Side-chain changes in a nanobody against an anti-sigma factor antagonist

The target was an anti-sigma factor antagonist from the FCB group of bacteria, and the binder was a nanobody. All structures and binding effects here were model predictions, so experiments might show something different.

Target sequence: MNFEILKPDKNTIIFKLREKKLDATLSPELKAEFLALCQSNVKRLIIDLSQVEYCDSSGLSSLLFCERRMRENKGDVTLVGVTDKVLSLMKIARLDPLFKIAPSIDEALDSKTKK

Starting design: EVQLVESGGGLVQPGGSLRLSCAASGFTSSSGAYIGWVRRAPGKGEELVAYIYAFDGKTDYADSVKGRFTISADISKNTAYLQMNSLRVEDTAVYYCAKLSYDNPYKPLHWGQGTLVTVSS

Predicted starting complex, target first:
């Protein structure tokens, strides 16, 4: 699985997924990474999906796992770079209200709505 | 607020060397930011010559400076450096230290006053 992790501060993680498909082939490894990253000091997780062109129910399950993990730590999850295709799938599954969605990482970092 | 203060510019002969410094403040960690050097030569646009993300050691360079310039960071001092070797007349420019976009490290978001580098006989 191709990804990049950035840590702009001690409470914030940026996870850049560098895969075109967010599906069952990635889901186990992605959940393991989220489990390792979402420690109690992490209050903001930004997931960059800008390279993702396809997502299925297994991929959505991984995002939901991440959101639940962050909620347990009283943090939040922001998705950036969500394509129209992926957003439509999230809306069909009624998962879009669970996430903040921002157009870019820089804009997500400038937002202080949940501080 | 983000503040970036450049130093180390000056006059140098072709083939010479300079080391630029960038003192950064206003964000929680310089290791957690993309820091880069942008130059502007007279009558030309801006060129990102190098960037570093010191947390994982990721760097990149413009083709025009590869093999001659080296970017580095000292996290304990919140300082980035640009070592410029084998300088050429075409390297003459005002050099700006910049905090770069997390979405695109080739996009400057904040920069300082700049420091002038002149390469001439």
């Amino acid at each position: 699985m191709n990804f990049e992790i950035l840590k702009p501060d001690k409470n914030t993680i940026i996870f850049k997924l560098r895969e075109k498909k967010l599906d069952a082939t990635l889901s186990p490894e992605l959940k393991a990474e989220f489990l390792a990253l979402c420690q109690s000091n992490v209050k903001r997780l930004i997931i960059d999906l800008s390279q993702v062109e396809y997502c299925d129910s297994s991929g959505l399950s991984s995002l939901l796992f991440c959101e639940r993990r962050m909620r347990e730590n009283k943090g939040d999850v922001t998705l950036v770079g969500v394509t129209d295709k992926v957003l439509s799938l999230m809306k069909i599954a009624r998962l879009d209200p669970l996430f903040k969605i921002a157009p870019s990482i820089d804009e997500a970092l400038d937002s202080k709505t949940k501080k | 607020e983000v503040q970036l203060v450049e130093s180390g510019g000056g006059l140098v002969q072709p083939g010479g060397s300079l080391r630029l410094s960038c003192a950064a403040s206003g964000f929680t960690s310089s290791s957690g930011a993309y820091i880069g050097w942008v130059r502007r030569a007279p009558g030309k646009g801006e060129e990102l010559v190098a960037y570093i993300y010191a947390f994982d050691g990721k760097t990149d360079y413009a083709d025009s400076v590869k093999g001659r310039f080296t970017i580095s960071a000292d996290i304990s001092k919140n300082t980035a450096y640009l070592q410029m070797n084998s300088l050429r007349v075409e390297d003459t420019a005002v050099y700006y230290c910049a905090k770069l976009s997390y979405d695109n490290p080739y996009k400057p978001l904040h920069w300082g006053q700049g420091t002038l580098v002149t390469v001439s006989s």

Residues are numbered sequentially along each chain, without an antibody numbering scheme.

The starting design used all three binding loops. In CDR1, T28 hydrogen-bonded to the backbone of target P8 and rested against target D9. In CDR2, Y53 lay on target L6 and bonded to the backbone of target K7, while F55 leaned on that same lysine. Binder K58 formed a salt bridge with target E4, which also had the like charge of binder D56 nearby.

In CDR3, Y102 nestled among target P8, I14, I105 and L109 and made backbone hydrogen bonds with target K16 and D106. Binder S101 bonded to target D106. Binder D103 sat against target S104 and I105 and bonded to the backbone of I105 and D106, despite the latter's negative charge.

Variant 1. Applied to the starting design, Y34L and Y53S were predicted to disfavor binding strongly. Y34 in CDR1 had only grazed target E4 and L6, whereas Y53 had supplied both packing and a hydrogen bond. The variant could not be placed reliably on the target. Losing the ring at 53 was a plausible cause, although the mutations were not separated. The starting design remained the current lead.

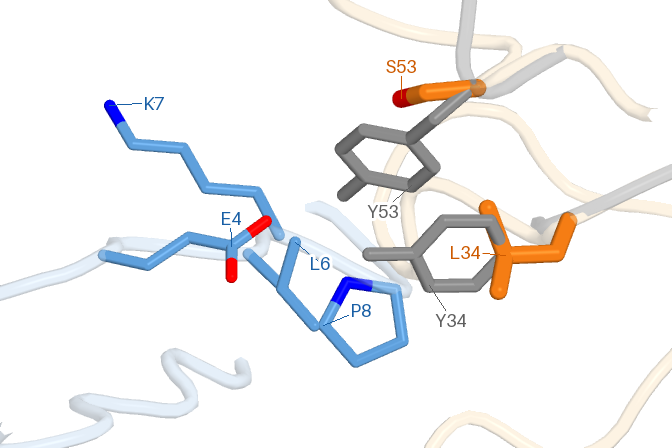
Y53S and Y34L laid onto the earlier pose, with old side chains in gray, new ones in orange and target E4, L6, K7 and P8 in blue. Dashes in these pictures mark polar contacts in a single prediction; some don't hold up in repeat predictions, and the text doesn't count them.

Variant 2. There was reason to expect that G32I with F55Y made binding stronger. The pose shifted, and Y55 lay along the target loop from K7 to K10, where phenylalanine had reached only K7. I32 in CDR1 found no steady partner. Binder D56 replaced Y53 in bonding to the target K7 backbone, Y102 gained target L6, and T28 left target D9. Tyrosine's hydroxyl may have suited the charged loop, but the gain belonged to the pair, and this became the current lead.

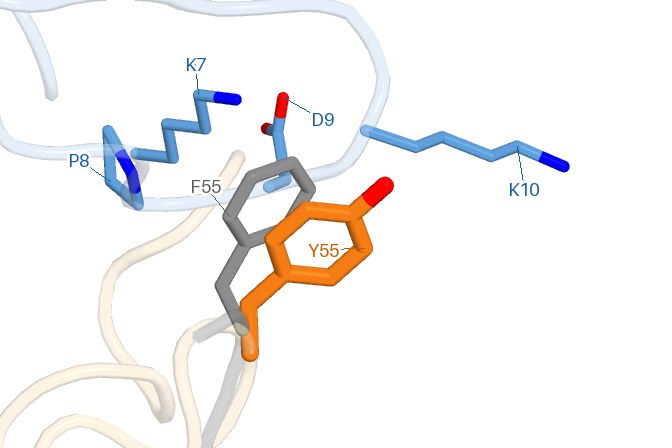
F55Y beside target K7, P8, D9 and K10, with the old binder laid onto the new pose.

Variant 3. Carrying S29F, the binder was predicted to attach much less firmly. S29 in CDR1 had just brushed target L109, and with phenylalanine there no dependable pose emerged. The bulky ring may have been hard to accommodate in CDR1 as that loop then stood. The mutation was not kept.

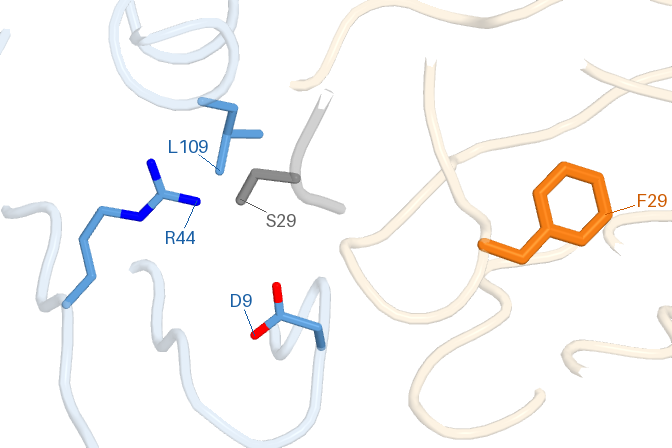
S29F laid onto the earlier pose, near target D9, R44 and L109.

Variant 4. Applied to the current lead, S29F, I32G and Y34L favored binding in the model. The restored G32 made a backbone-to-backbone hydrogen bond with target P8, which I32 had lacked. F29 only skimmed that proline, and position 34 had no steady contact before or after. Glycine's flexibility may have let CDR1 settle against the target, and the contrast with variant 3 suggested that the effect of F29 depended on its neighbors. All three mutations passed into the current lead.

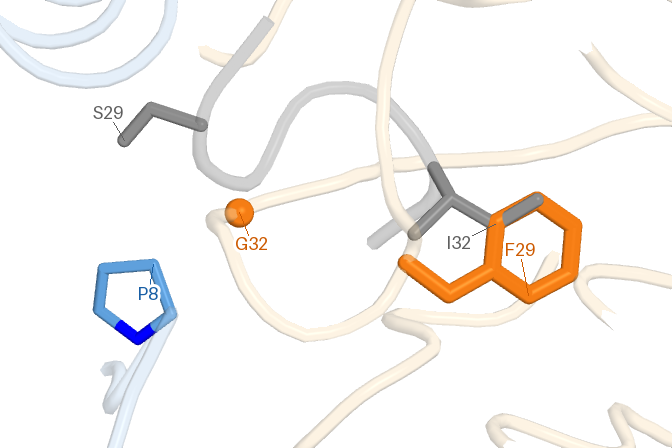
S29F and I32G near target P8, with the old binder laid onto the new pose.

Variant 5. G32L with Y102W was expected to make binding much weaker. Both mutations enlarged residues that sat close to the target, G32 at the P8 backbone and Y102 in the hydrophobic patch around I14 and I105. Crowding was possible at either place, but there was no trustworthy pose to show it. The current lead stood.

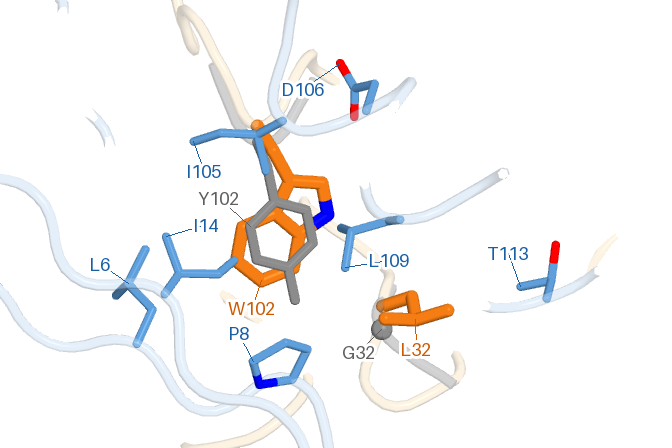
Y102W and G32L with target residues including L6, P8, I14, I105 and L109.

Variant 6. With Y55F and K58R, the binder was predicted to attach less firmly. F55 kept target P8, D9 and K10 but lost K7. In the current lead, binder K58 hydrogen-bonded to the backbone of target I5, whereas R58 formed a salt bridge with target E4. The new charge pair apparently did not repay what was lost, and neither mutation was retained.

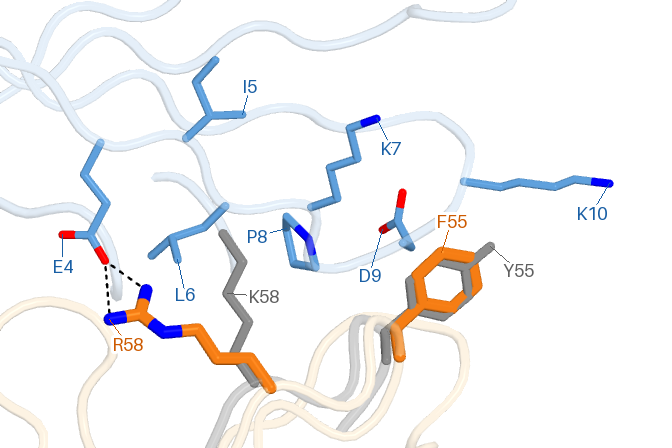
Y55F and K58R along the target stretch from E4 to K10.

Variant 7. Together, G32A and Y55F were computed to disfavor binding. A32 preserved the backbone bond with target P8 and added contact with target L109, so there seemed to be room for a methyl group. F55 again lost target K7. That recurring loss cast suspicion on removing the hydroxyl, without clearing alanine. Both mutations were dropped.

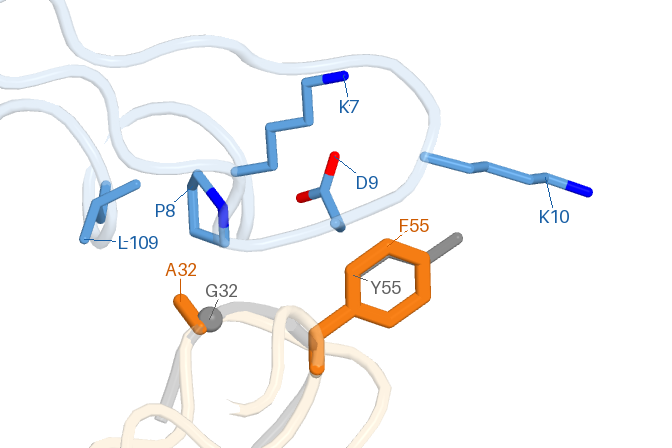
Y55F and G32A with target K7, P8, D9, K10 and L109.

Variant 8. There was reason to expect much weaker binding from D56E with K99A. D56 had bonded to the target K7 backbone, while K99, at the base of CDR3, had no lasting target contact. The variant gave no reliable pose and was set aside. Glutamate's extra carbon might have spoiled the bond's geometry, or K99 might have supported its own loop.

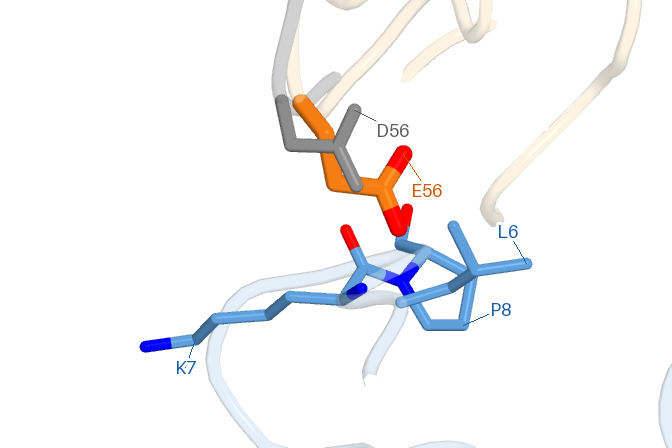
D56E laid onto the earlier pose, beside target L6, K7 and P8.

Variant 9. Carrying K58N and S101Y, the binder was expected to hold the target far less firmly. These positions had made hydrogen bonds to separate parts of the site, K58 to the target I5 backbone and S101 to target D106. Asparagine may have been too short for the first role, or tyrosine too large for the second, but the pose was too uncertain to tell. The current lead was unchanged.

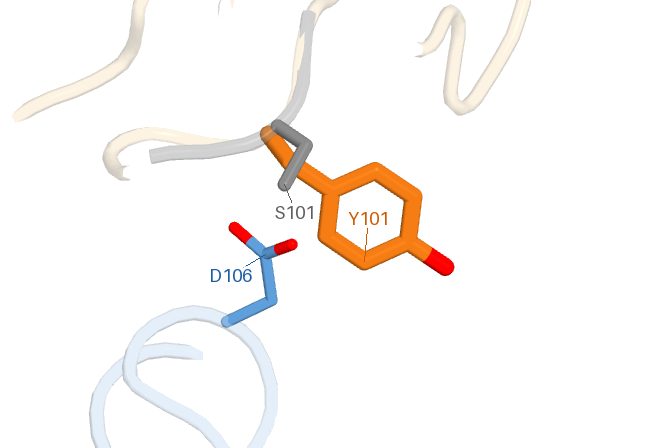
S101Y laid onto the earlier pose, next to target D106.

Variant 10. Applied alone to the current lead, Y102W was predicted to disfavor binding. Tryptophan covered the same target residues as tyrosine, namely L6, P8, I14, I105 and L109. However, the backbone bond with target K16 disappeared, as did the bond from binder D56 to target K7. The larger ring probably nudged the binder out of register, and it was not kept. The steeper fall in variant 5 suggested that G32L had carried a cost of its own.

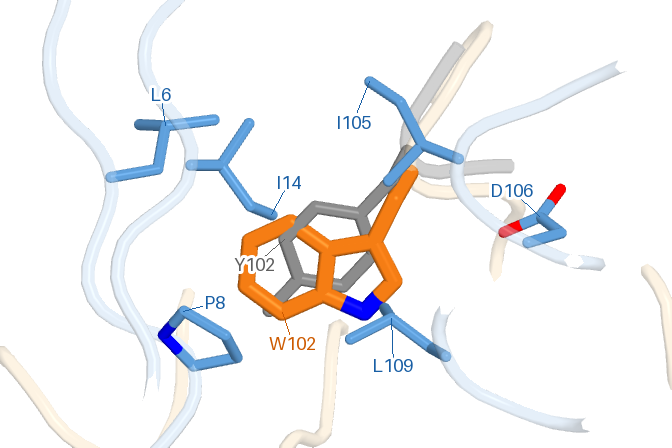
Y102W among target L6, P8, I14, I105, D106 and L109.

Variant 11. The binder mutations F29M, Y102H and L109K were expected to make binding much weaker. H102 kept target I105 and L109 and added a hydrogen bond to D106, but lost L6, P8, I14 and the backbone bond with K16. Binder K109 in CDR3 formed a salt bridge with target D106, which leucine had scarcely reached, and M29 had no steady contact. The added polar contacts seemed a poor exchange for hydrophobic coverage, and the set was discarded.

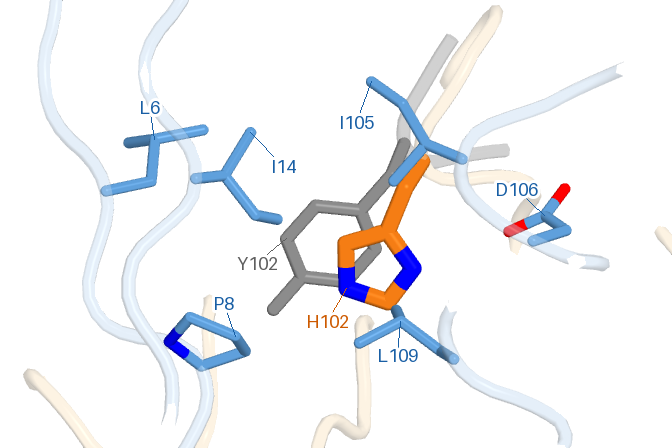
Y102H with target L6, P8, I14, I105, D106 and L109.

Variant 12. With F29L, Y53G and Y102N, the modelled binder attached far less firmly. F29 had been marginal to the interface, but both tyrosines had pressed on target L6, and Y102 had covered the rest of the hydrophobic patch. Glycine and asparagine offered little nonpolar surface in their place, which may explain why no convincing pose was found. None of the three was carried forward.

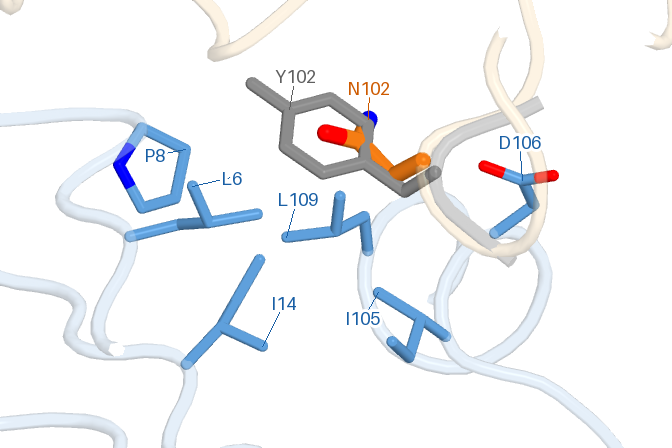
Y102N with target L6, P8, I14, I105, D106 and L109.

Variant 13. Applied to the current lead, T28S was predicted to favor binding. Although T28 had touched the target in the starting design, it no longer did so steadily, and neither did serine. The contacts therefore did not explain why removing a methyl group from CDR1 helped. This variant became the current lead.

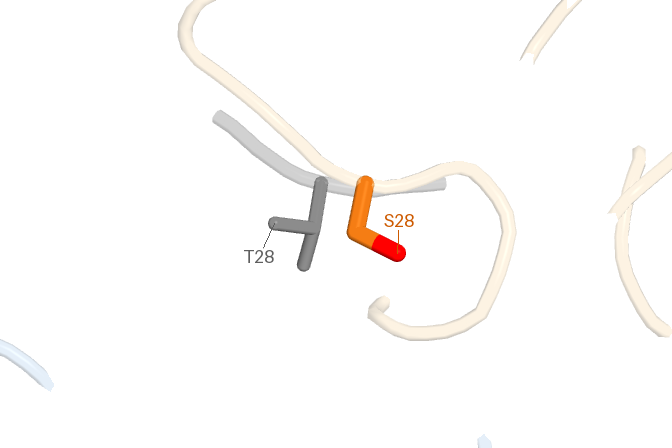
T28S, with no target residue close enough to be drawn.

Variant 14. There was reason to expect that Y53I made binding much weaker. Isoleucine still lay against target L6, and binder K58 even gained a salt bridge with target E4, so no lost contact accounted for the drop. A flat aromatic ring may have fitted this surface, or shaped CDR2, in a way that a branched side chain could not. Y53 stayed.

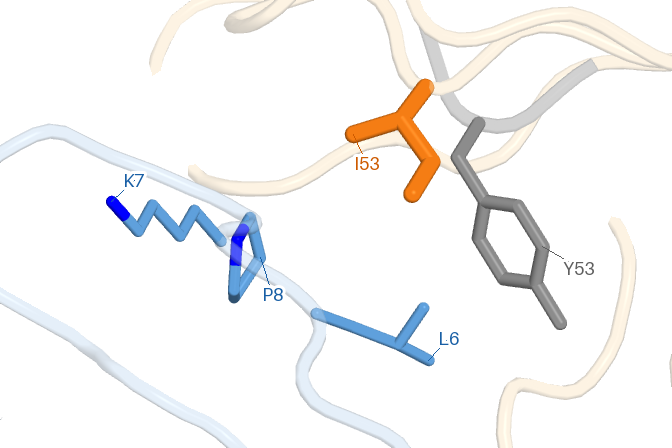
Y53I beside target L6, K7 and P8.

Variant 15. Carrying G32S and Y53I, the binder was predicted to attach much less firmly. G32 had bonded to the target P8 backbone and Y53 had rested on target L6, but their replacements could not be positioned with confidence. Since Y53I alone had already been very costly, the result said little about serine at 32. The current lead was retained.

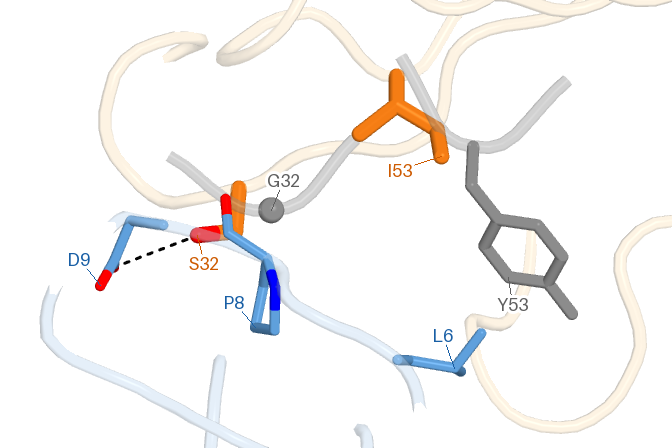
G32S and Y53I near target L6, P8 and D9.

Variant 16. In combination, S30F and Y55F disfavored binding in the model. Position 30 in CDR1 only brushed target P8 and D9 as either serine or phenylalanine, so the added ring bought no real packing. F55 once more lost target K7, consistent with the hydroxyl helping to seat the ring along that loop. Neither mutation was kept.

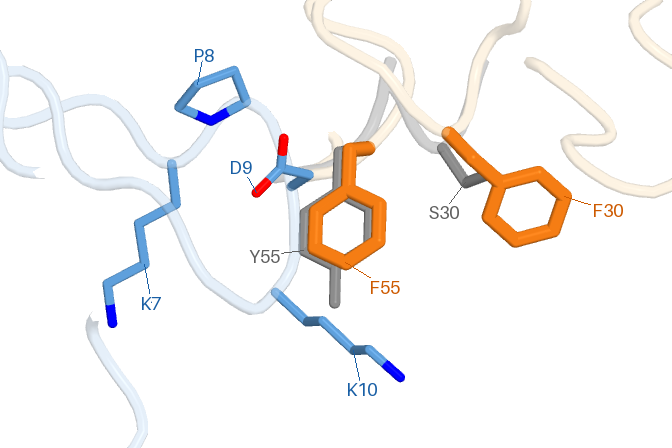
Y55F and S30F with target K7, P8, D9 and K10.

Variant 17. D56S with D103G was expected to make binding far weaker. S56 hardly reached target K7, where aspartate had both packed and hydrogen-bonded. G103 gave up the packing on target S104 and I105 and the bonds to the I105 and D106 backbone. Binder K58 and Y102 also lost their bonds to target I5 and K16, respectively, though Y55 gained one to the target K10 backbone. Aspartate often caps the exposed backbone amides at the start of a helix, which may be why D103 suited its place despite the nearby like charge. The current lead stood.

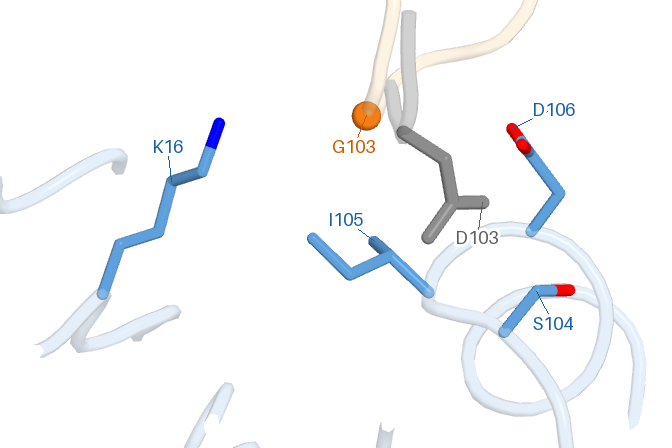
D103G beside target K16, S104, I105 and D106.

The best design overall was variant 13, which differed from the start by T28S, S29F, Y34L and F55Y. Its predicted binding was far better than that of the starting design, and its interface was modelled with moderate confidence.

Final design: EVQLVESGGGLVQPGGSLRLSCAASGFSFSSGALIGWVRRAPGKGEELVAYIYAYDGKTDYADSVKGRFTISADISKNTAYLQMNSLRVEDTAVYYCAKLSYDNPYKPLHWGQGTLVTVSS

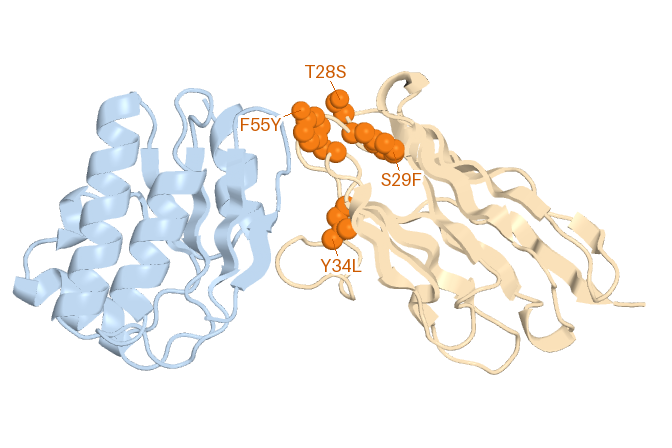
The whole final complex, with the target in pale blue, the binder in pale orange and the side chains that differ from the start as orange spheres.

The predictions favored a binder that covered the target's hydrophobic patch and hydrogen-bonded to the backbone around it. Tyrosine at binder position 102 served best on target L6, P8, I14, I105 and L109, where tryptophan cost hydrogen bonds and histidine covered less. Beside it, the small S101 and the acidic D103 held the start of the target helix at I105 and D106.

In CDR2, the predictions favored tyrosine at 53 against target L6 and tyrosine at 55 along target K7 to K10, with D56 and K58 bonding to the target backbone. In CDR1, they favored glycine at 32, next to target P8, and serine at 28 for reasons that remained unclear. The preferences at 28, 53 and 102 rested on single mutations, while the others were inferred from combinations and were less certain.

The changes to avoid, on this computed evidence, were replacing the interface tyrosines, putting bulk at 32, and giving up backbone hydrogen bonds or hydrophobic coverage for charge pairs. New salt bridges to target E4 or D106 did not rescue any variant that gained them.